The target was a CoA-binding protein from Clostridia, possibly a single domain of it. Its binding site combined helical surfaces with adjoining loops, and the binder was a nanobody (VHH).

Target sequence: MEDLIQQMLSKKVWAVIGSFSGEGKYAYKIFKNLKKLGYRVFPINPKIKNVDGDTCYPDLESLPQIPEVVNLVTPPQVTEKIVGECIRLGIKYIWMQPGAESERAIKTAQNAGLNVIHDACVYSLTR

Starting nanobody: QVQLQESGGGLVQPGGSLRLSCAASGTIRFIYNSGWYRQAPGKERELVASIFKDGDKNYAESVEGRFTISRDNVKNTLYLQMNSLKPEDTAMYYCRDVLSQSWGQGTQVTVSS

In silico complex, binder last:
């Protein structure tokens, strides 16, 4: 049986939610790494329109397709809100980066039956 | 550390063909997101072709129609068939699965008259 990291890294369509304002931002680094590895990656931030020439979307609902994995590089209170959106949209795989997690966000997602990673870093694995 | 070993490179004339192979040792399997990458001198490493768990394949625009990625899960080997080779295909070629987290030494492909 595959572990959860293996399951998520085998999915083709991802959303990365966070700040893309510079090369030091983890959401930007993760976006770049996943694109290099051939994933289809949607960057999400409500305040910008593109990242390196790719369309940046304001929210999950505005995406042209439902992502299979949502990678959260957000403050914990924003993470809590987005978990609710994932549940409503039927998204089953959530990956909370270090610093994005809260006990409440994790519990809400797990109680709804979502697959949650909250103790690993996508950037480290895709470097 | 698990090793990836590329082979099958060489010197070939324009229009020729080569087949690259990549063998993995240890626990590496070419299952999740496996690919061939290349790096020409002075350039960044770029994706050439990838194959996902479900068999979906992606190709760089510059190689589409000429290169074919495949894998053999029994032999734990990843392949790249390269046809109609051009001088711009000259590069060091590397294989990787997303979970391997490392790069091998690569195999040189040189396309020259």
């Amino acid at each position: 049986m595959e572990d959860l990291i293996q399951q998520m890294l085998s999915k083709k369509v991802w959303a990365v939610i966070g700040s893309f304002s510079g090369e030091g931002k983890y959401a930007y680094k993760i976006f770049k790494n996943l694109k290099k590895l051939g994933y289809r990656v949607f960057p999400i931030n409500p305040k910008i329109k593109n990242v390196d020439g790719d369309t940046c979307y304001p929210d999950l609902e505005s995406l042209p397709q439902i992502p299979e994995v949502v990678n959260l590089v957000t403050p914990p209170q924003v993470t809590e809100k987005i978990v609710g959106e994932c549940i409503r949209l039927g998204i089953k795989y959530i990956w909370m980066q270090p610093g994005a997690e809260s006990e409440r966000a994790i519990k809400t997602a797990q109680n709804a039956g979502l697959n949650v990673i909250h103790d690993a870093c996508v950037y480290s694995l895709t470097r | 550390q698990v090793q990836l070993q590329e082979s099958g490179g060489g010197l070939v004339q324009p229009g020729g063909s080569l087949r690259l192979s990549c063998a993995a040792s240890g626990t590496i399997r070419f299952i999740y997101n496996s690919g061939w990458y290349r790096q020409a001198p002075g350039k960044e490493r770029e994706l050439v072709a990838s194959i996902f768990k479900d068999g979906d394949k992606n190709y760089a625009e510059s190689v589409e129609g000429r290169f074919t990625i495949s894998r053999d899960n029994v032999k734990n080997t990843l392949y790249l068939q390269m046809n109609s080779l051009k001088p711009e295909d000259t590069a060091m070629y590397y294989c990787r699965d997303v979970l391997s987290q490392s790069w091998g030494q690569g195999t040189q492909v040189t396309v020259s008259s």

The site comprised target residues I5, Q6, L9, S10, K36, L37, S124, L125 and T126 in helices, and K11, K12, G38, Y39 and R127 in loops. Numbering ran sequentially along each chain, without an antibody scheme. All structures and binding changes described here were predicted by computation, and none was observed experimentally. Each round mutated the working design, the best one up to that point.

## Round 1: position 98

Predicted binding under V to T at position 98 was severely impaired. This CDR3 valine had rested against target L9, and the variant could not be placed reliably. Threonine is similar in size, so its hydroxyl probably suited this nonpolar contact poorly.

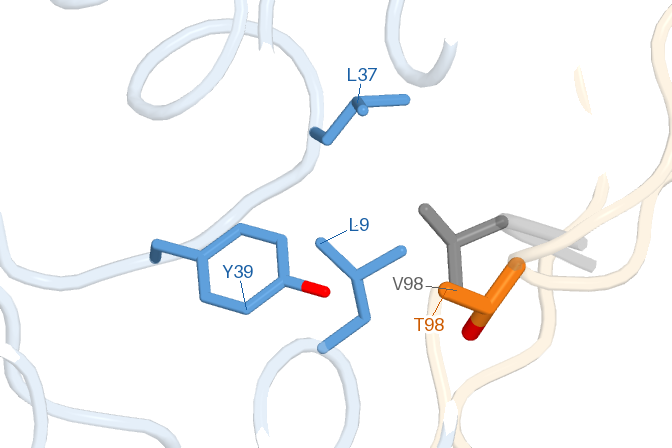
V to T at position 98 is shown with the old side chain gray, the new one orange, and target L9, L37 and Y39 blue. The close-ups each come from a single predicted structure, whose polar contacts are dashed; the text counts only contacts that most of the models share.

## Round 2: position 99

With L to V at position 99, affinity was expected to fall sharply. The CDR3 leucine had lain against target Q6 and L9, and no dependable complex emerged with valine. The shorter side chain may have been unable to reach that helix.

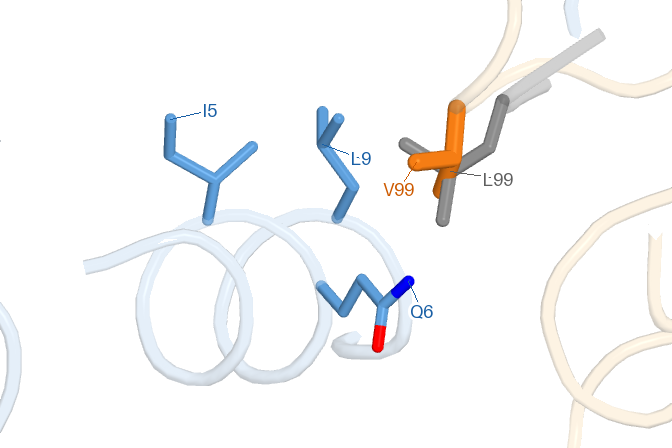
L to V at position 99 is shown beside target I5, Q6 and L9.

## Round 3: positions 33 and 101

After N to V at position 33 and Q to R at position 101, computed affinity decreased. N33 in CDR1 had hydrogen-bonded to the target's L37 backbone and touched its Y39, while Q101 in CDR3 had met target L125. The variant's placement was uncertain, and neither mutation could be blamed individually.

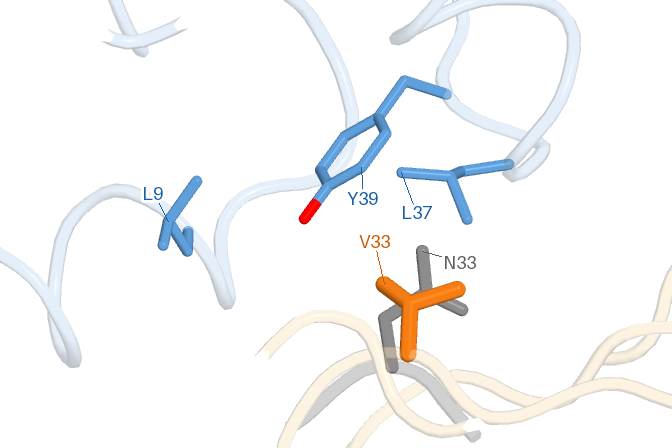
N to V at position 33 is shown with target L9, L37 and Y39.

## Round 4: position 96

With R to D at position 96, the modelled binder appeared to bind far less tightly. The CDR3 arginine had hydrogen-bonded to the backbone of target R127. Short, acidic aspartate presumably could not replace that long donor, although its own contacts remained unresolved.

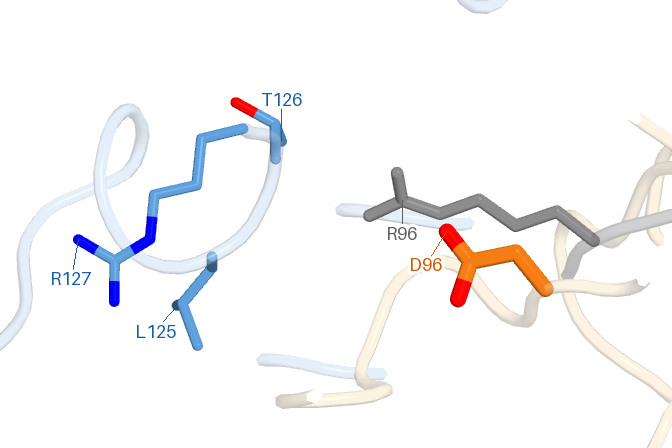
R to D at position 96 is shown near target L125, T126 and R127.

## Round 5: position 54

Against the working design, D to S at position 54 gave much stronger predicted binding. The CDR2 aspartate had formed a salt bridge with target K12, whereas serine made no lasting contact. Binder D56 also lost its bridge to K12, and binder Y32 left target E2. In exchange, binder N58 hydrogen-bonded to K12 and binder F52 reached target K11. The benefit may therefore have come from rearrangement around the lysine loop. The mutation was carried forward.

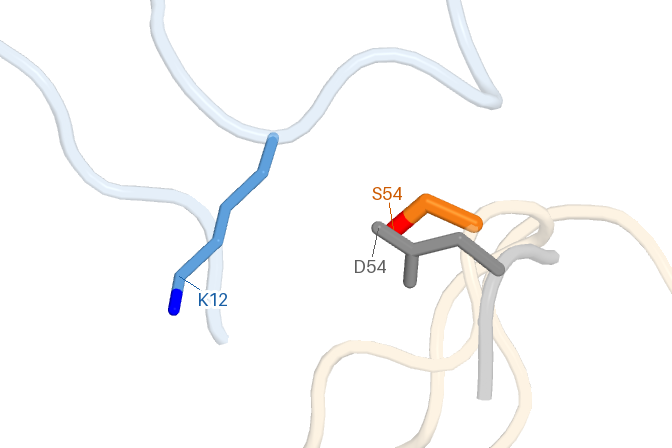
D to S at position 54 is shown with target K12.

## Round 6: position 33

The variant with N to Y at position 33 was predicted to be a much weaker binder than the working design. Asparagine had hydrogen-bonded to the target's L37 backbone and to its Y39, against which it also lay. The variant had no clear binding position, suggesting that the ring was too bulky here.

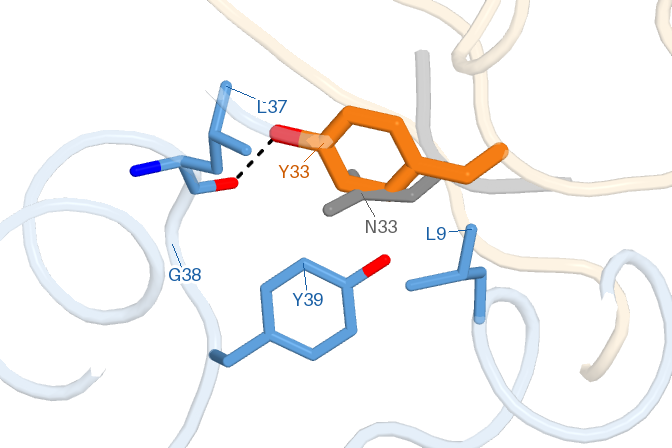
N to Y at position 33 is shown among target L9, L37, G38 and Y39.

## Round 7: positions 52 and 101

Modelled binding under F to Y at position 52 and Q to F at position 101 was greatly impaired. F52 in CDR2 had contacted target K11, K12, G38 and Y39. Binder Q101 had touched target L125 and hydrogen-bonded to the S124 backbone, a bond that a phenylalanine side chain cannot make. No trustworthy structure resulted, and the mutations' effects could not be separated.

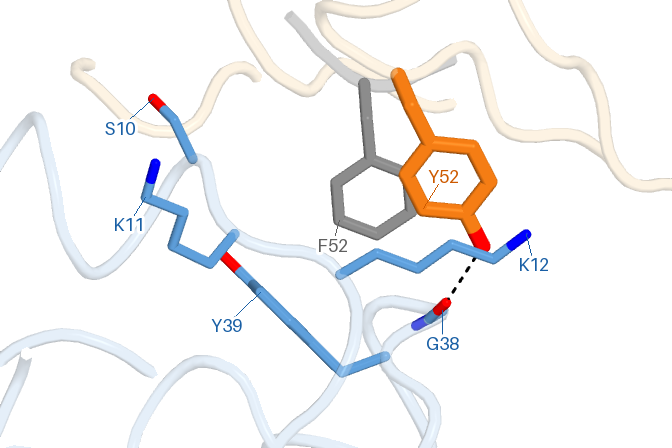
F to Y at position 52 is shown with target S10, K11, K12, G38 and Y39.

## Round 8: position 58

For a binder carrying N to Y at position 58, affinity was expected to fall. The CDR2 asparagine had hydrogen-bonded to target K12 and the G38 backbone, while tyrosine merely leaned on G38. Binder L47 gained contact with target L37, and binder Q101 lost contact with target L125. The new packing apparently did not repay the lost bonds.

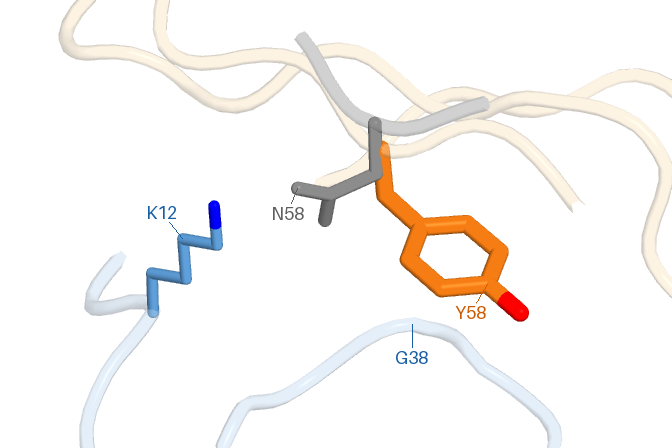
N to Y at position 58 is shown beside target K12 and G38.

## Round 9: position 56

After D to L at position 56, predicted affinity decreased steeply. The CDR2 aspartate had only grazed target K12, and leucine settled against it. A negative charge near this lysine may have been worth more than closer nonpolar contact, even without a steady salt bridge.

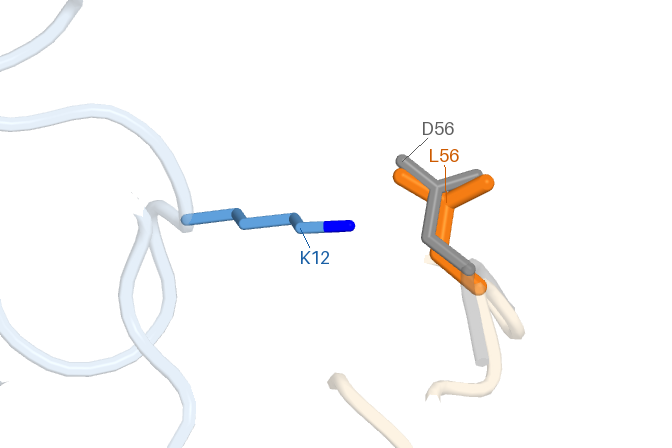
D to L at position 56 is shown with target K12.

## Round 10: position 32

With Y to F at position 32, the binder was predicted to bind less tightly. The CDR1 ring still lay against target Q6 and S10, but its hydrogen bond to Q6 was gone. A wholly nonpolar ring seemed a poorer match for this polar patch.

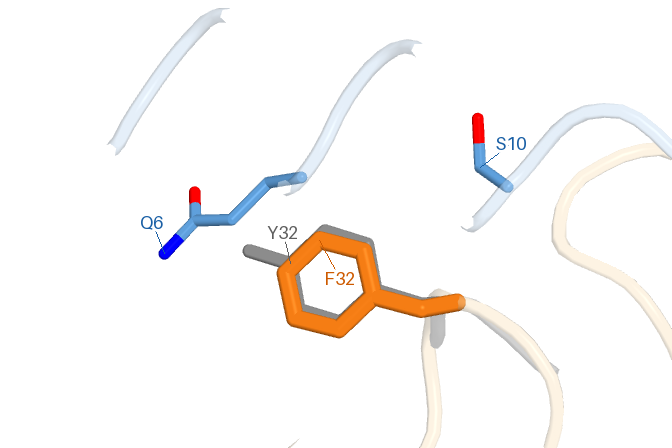
Y to F at position 32 is shown beside target Q6 and S10.

## Round 11: positions 32 and 50

Relative to the working design, Y to R at position 32 with S to E at position 50 gave far weaker computed binding. Y32 had engaged target Q6 and S10, while S50 in CDR2 had just brushed target L37 and G38. The variant could not be positioned with confidence, and either long, charged side chain might have been responsible.

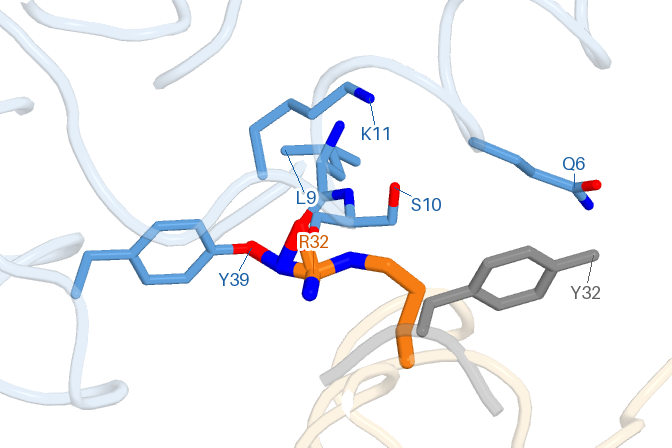
Y to R at position 32 is shown with target Q6, L9, S10, K11 and Y39.

## Round 12: positions 33 and 53

The variant combining N to V at position 33 and K to G at position 53 was modelled as much the weaker binder. Valine could not supply asparagine's hydrogen bonds to target L37 and Y39, and glycine removed a CDR2 side chain that had touched target S10. Either loss could have mattered, and the new arrangement remained uncertain.

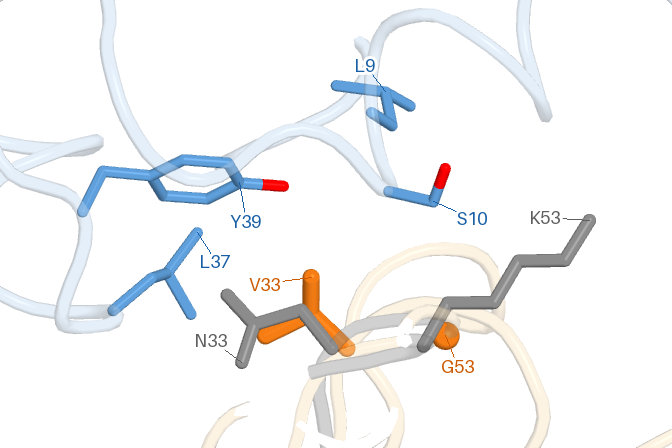
N to V at position 33 and K to G at position 53 are shown with target L9, S10, L37 and Y39.

## Round 13: position 32

Predicted binding under Y to S at position 32 was improved. Serine kept the contact with target S10 but gave up those with Q6, including the hydrogen bond. Meanwhile, binder I31 reached target Q6 and binder V98 reached target L37. Removing the ring may have let these residues settle closer. The mutation joined S54 in the working design.

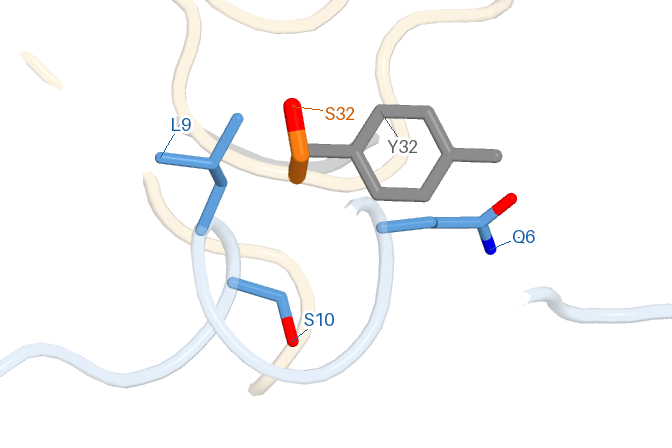
Y to S at position 32 is shown near target Q6, L9 and S10.

## Round 14: position 32

For a binder carrying S to E at position 32, affinity was expected to fall substantially. Glutamate retained contact with target S10 and both touched and hydrogen-bonded to Q6, which binder I31 no longer reached. Binder Q101 gained a hydrogen bond to the target's S124 backbone. These added bonds did not explain the result, though glutamate's size or charge may have outweighed them.

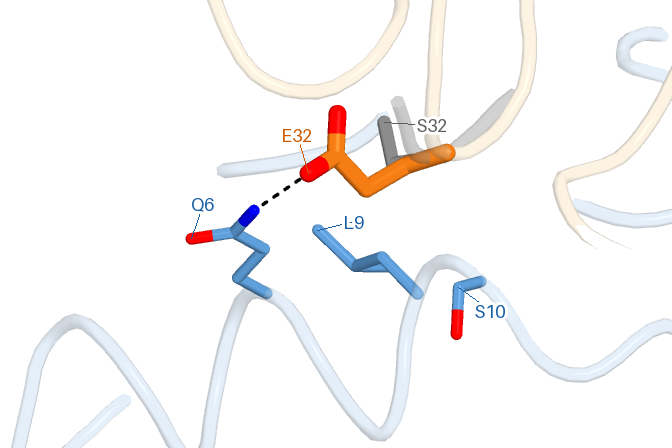
S to E at position 32 is shown with target Q6, L9 and S10.

## Round 15: positions 31 and 58

After I to N at position 31 and N to T at position 58, computed affinity increased. In CDR1, isoleucine's packing against target Q6 gave way to a hydrogen bond from the N31 backbone. T58 preserved the hydrogen bonds to target K12 and the G38 backbone while also nestling against G38, as suits a side chain with both hydroxyl and methyl groups. The binder's K57 backbone gained a bond to target K12, and its V98 lost contact with target L9. Both mutations were carried forward, their separate contributions unknown.

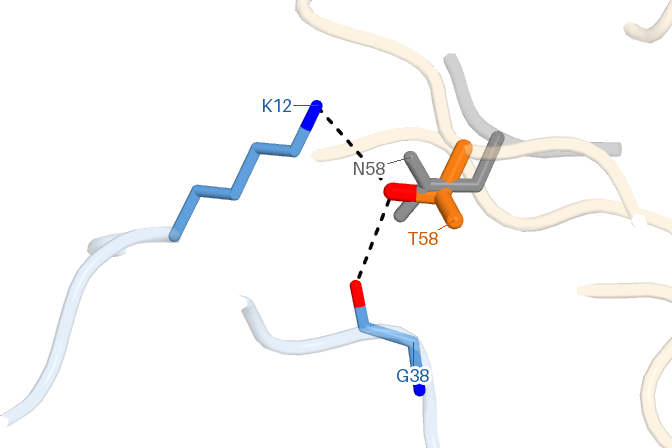
N to T at position 58 is shown beside target K12 and G38.

## Round 16: position 98

With V to G at position 98, the modelled binder appeared to bind much less tightly. Valine had rested on target L37, whereas glycine made no persistent contact. Together with the threonine result, this suggested a need for nonpolar bulk here.

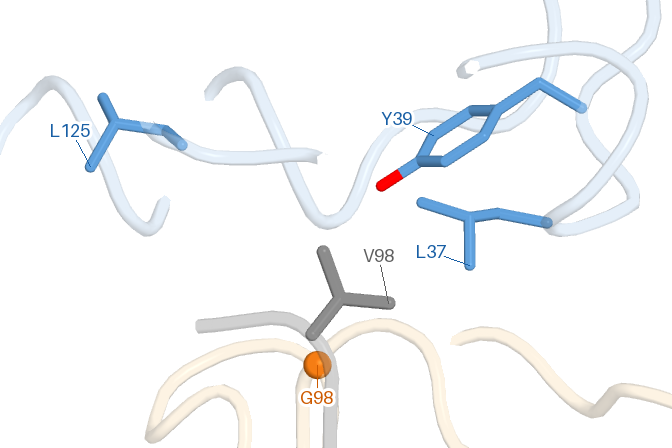
V to G at position 98 is shown with target L37, Y39 and L125.

## Round 17: positions 52 and 98

Against the working design, F to W at position 52 with V to I at position 98 gave weaker predicted binding. Tryptophan kept target K12 and Y39 but exchanged K11 for S10 and G38, while isoleucine met target L9 instead of L37. Binder S32 gained hydrogen bonds to target Q6 and S10, and binder D56 regained its salt bridge to target K12. However, binder K57 lost its backbone bond to K12, and binder T58 lost its hold on target G38. Larger side chains may have shifted the interface, but neither mutation was tested alone.

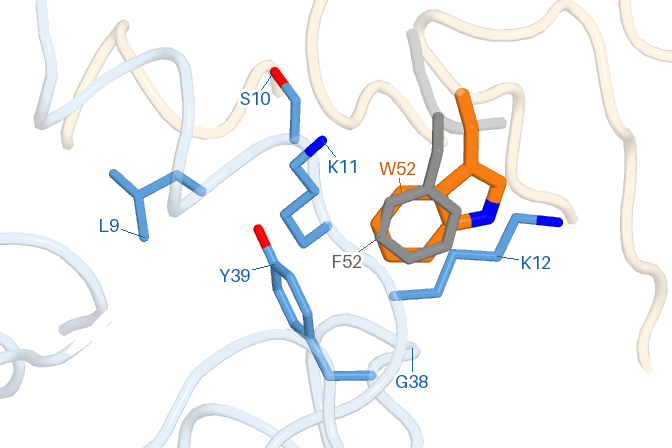
F to W at position 52 is shown among target L9, S10, K11, K12, G38 and Y39.

## Round 18: position 33

The variant with N to D at position 33 was predicted to be a far weaker binder than the working design. Asparagine had hydrogen-bonded to the target's L37 backbone and Y39, and the variant found no reliable placement. Aspartate has nearly the same shape but is charged and lacks the amide donor, which suggested that the amide itself mattered.

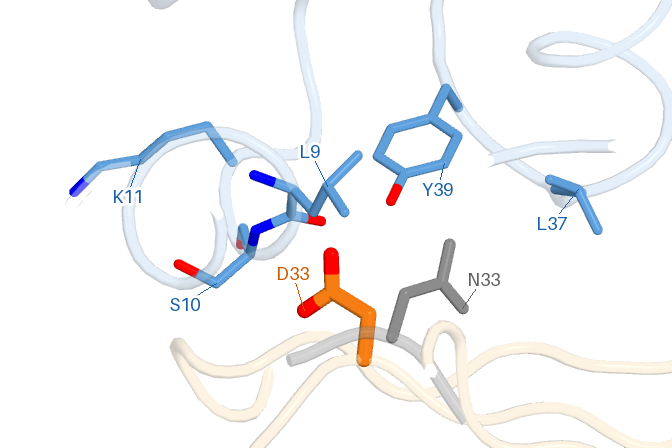
N to D at position 33 is shown laid onto the earlier design's pose, with target L9, S10, K11, L37 and Y39.

## The resulting design

The best design came from round 15 and carried I to N at position 31, Y to S at position 32, D to S at position 54 and N to T at position 58. Its interface was modelled with confidence, and its predicted binding was far stronger than that of the starting nanobody.

Final sequence: QVQLQESGGGLVQPGGSLRLSCAASGTIRFNSNSGWYRQAPGKERELVASIFKSGDKTYAESVEGRFTISRDNVKNTLYLQMNSLKPEDTAMYYCRDVLSQSWGQGTQVTVSS

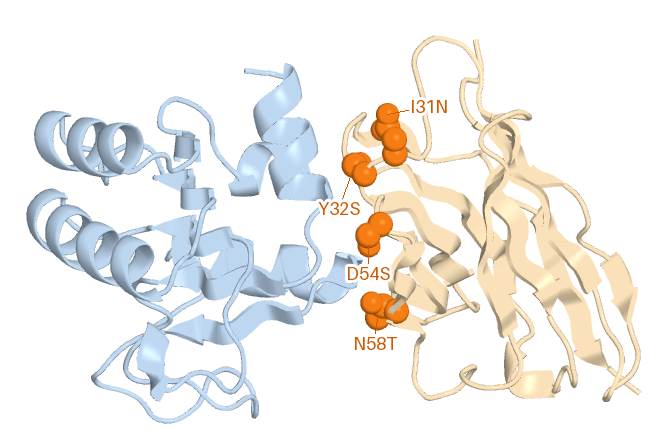
The whole final complex is shown with the target pale blue, the binder pale orange, and side chains that differ from the start as orange spheres.

## What the predictions favored

In CDR1, the predictions favored asparagine at position 33, bonded to the target's L37 backbone and Y39. Small, neutral serine was preferred at 32, beside target S10. In CDR2, they favored phenylalanine at 52 against target K11, K12 and Y39, and a compact hydrogen-bonding residue at 58 for target K12 and G38. Threonine at 58 was supported only together with asparagine at 31, and F52 was never changed alone. Charge preferences near target K12 depended on position, with serine favored over aspartate at 54 but aspartate over leucine at 56.

In CDR3, the predictions favored arginine at 96 reaching the target's R127 backbone, valine at 98 against target L37, and leucine at 99 against target Q6. Binder K53, Q101 and framework Y37 added contacts with target S10, L125 and L37, respectively, though their individual importance was not established.

The predictions argued against replacing the amide at 33, placing a ring or a long charged side chain at 32, putting tyrosine at 58, reversing the charge at 96, or reducing nonpolar bulk at 98 and 99. Extra hydrogen bonds or salt bridges did not by themselves ensure stronger predicted binding.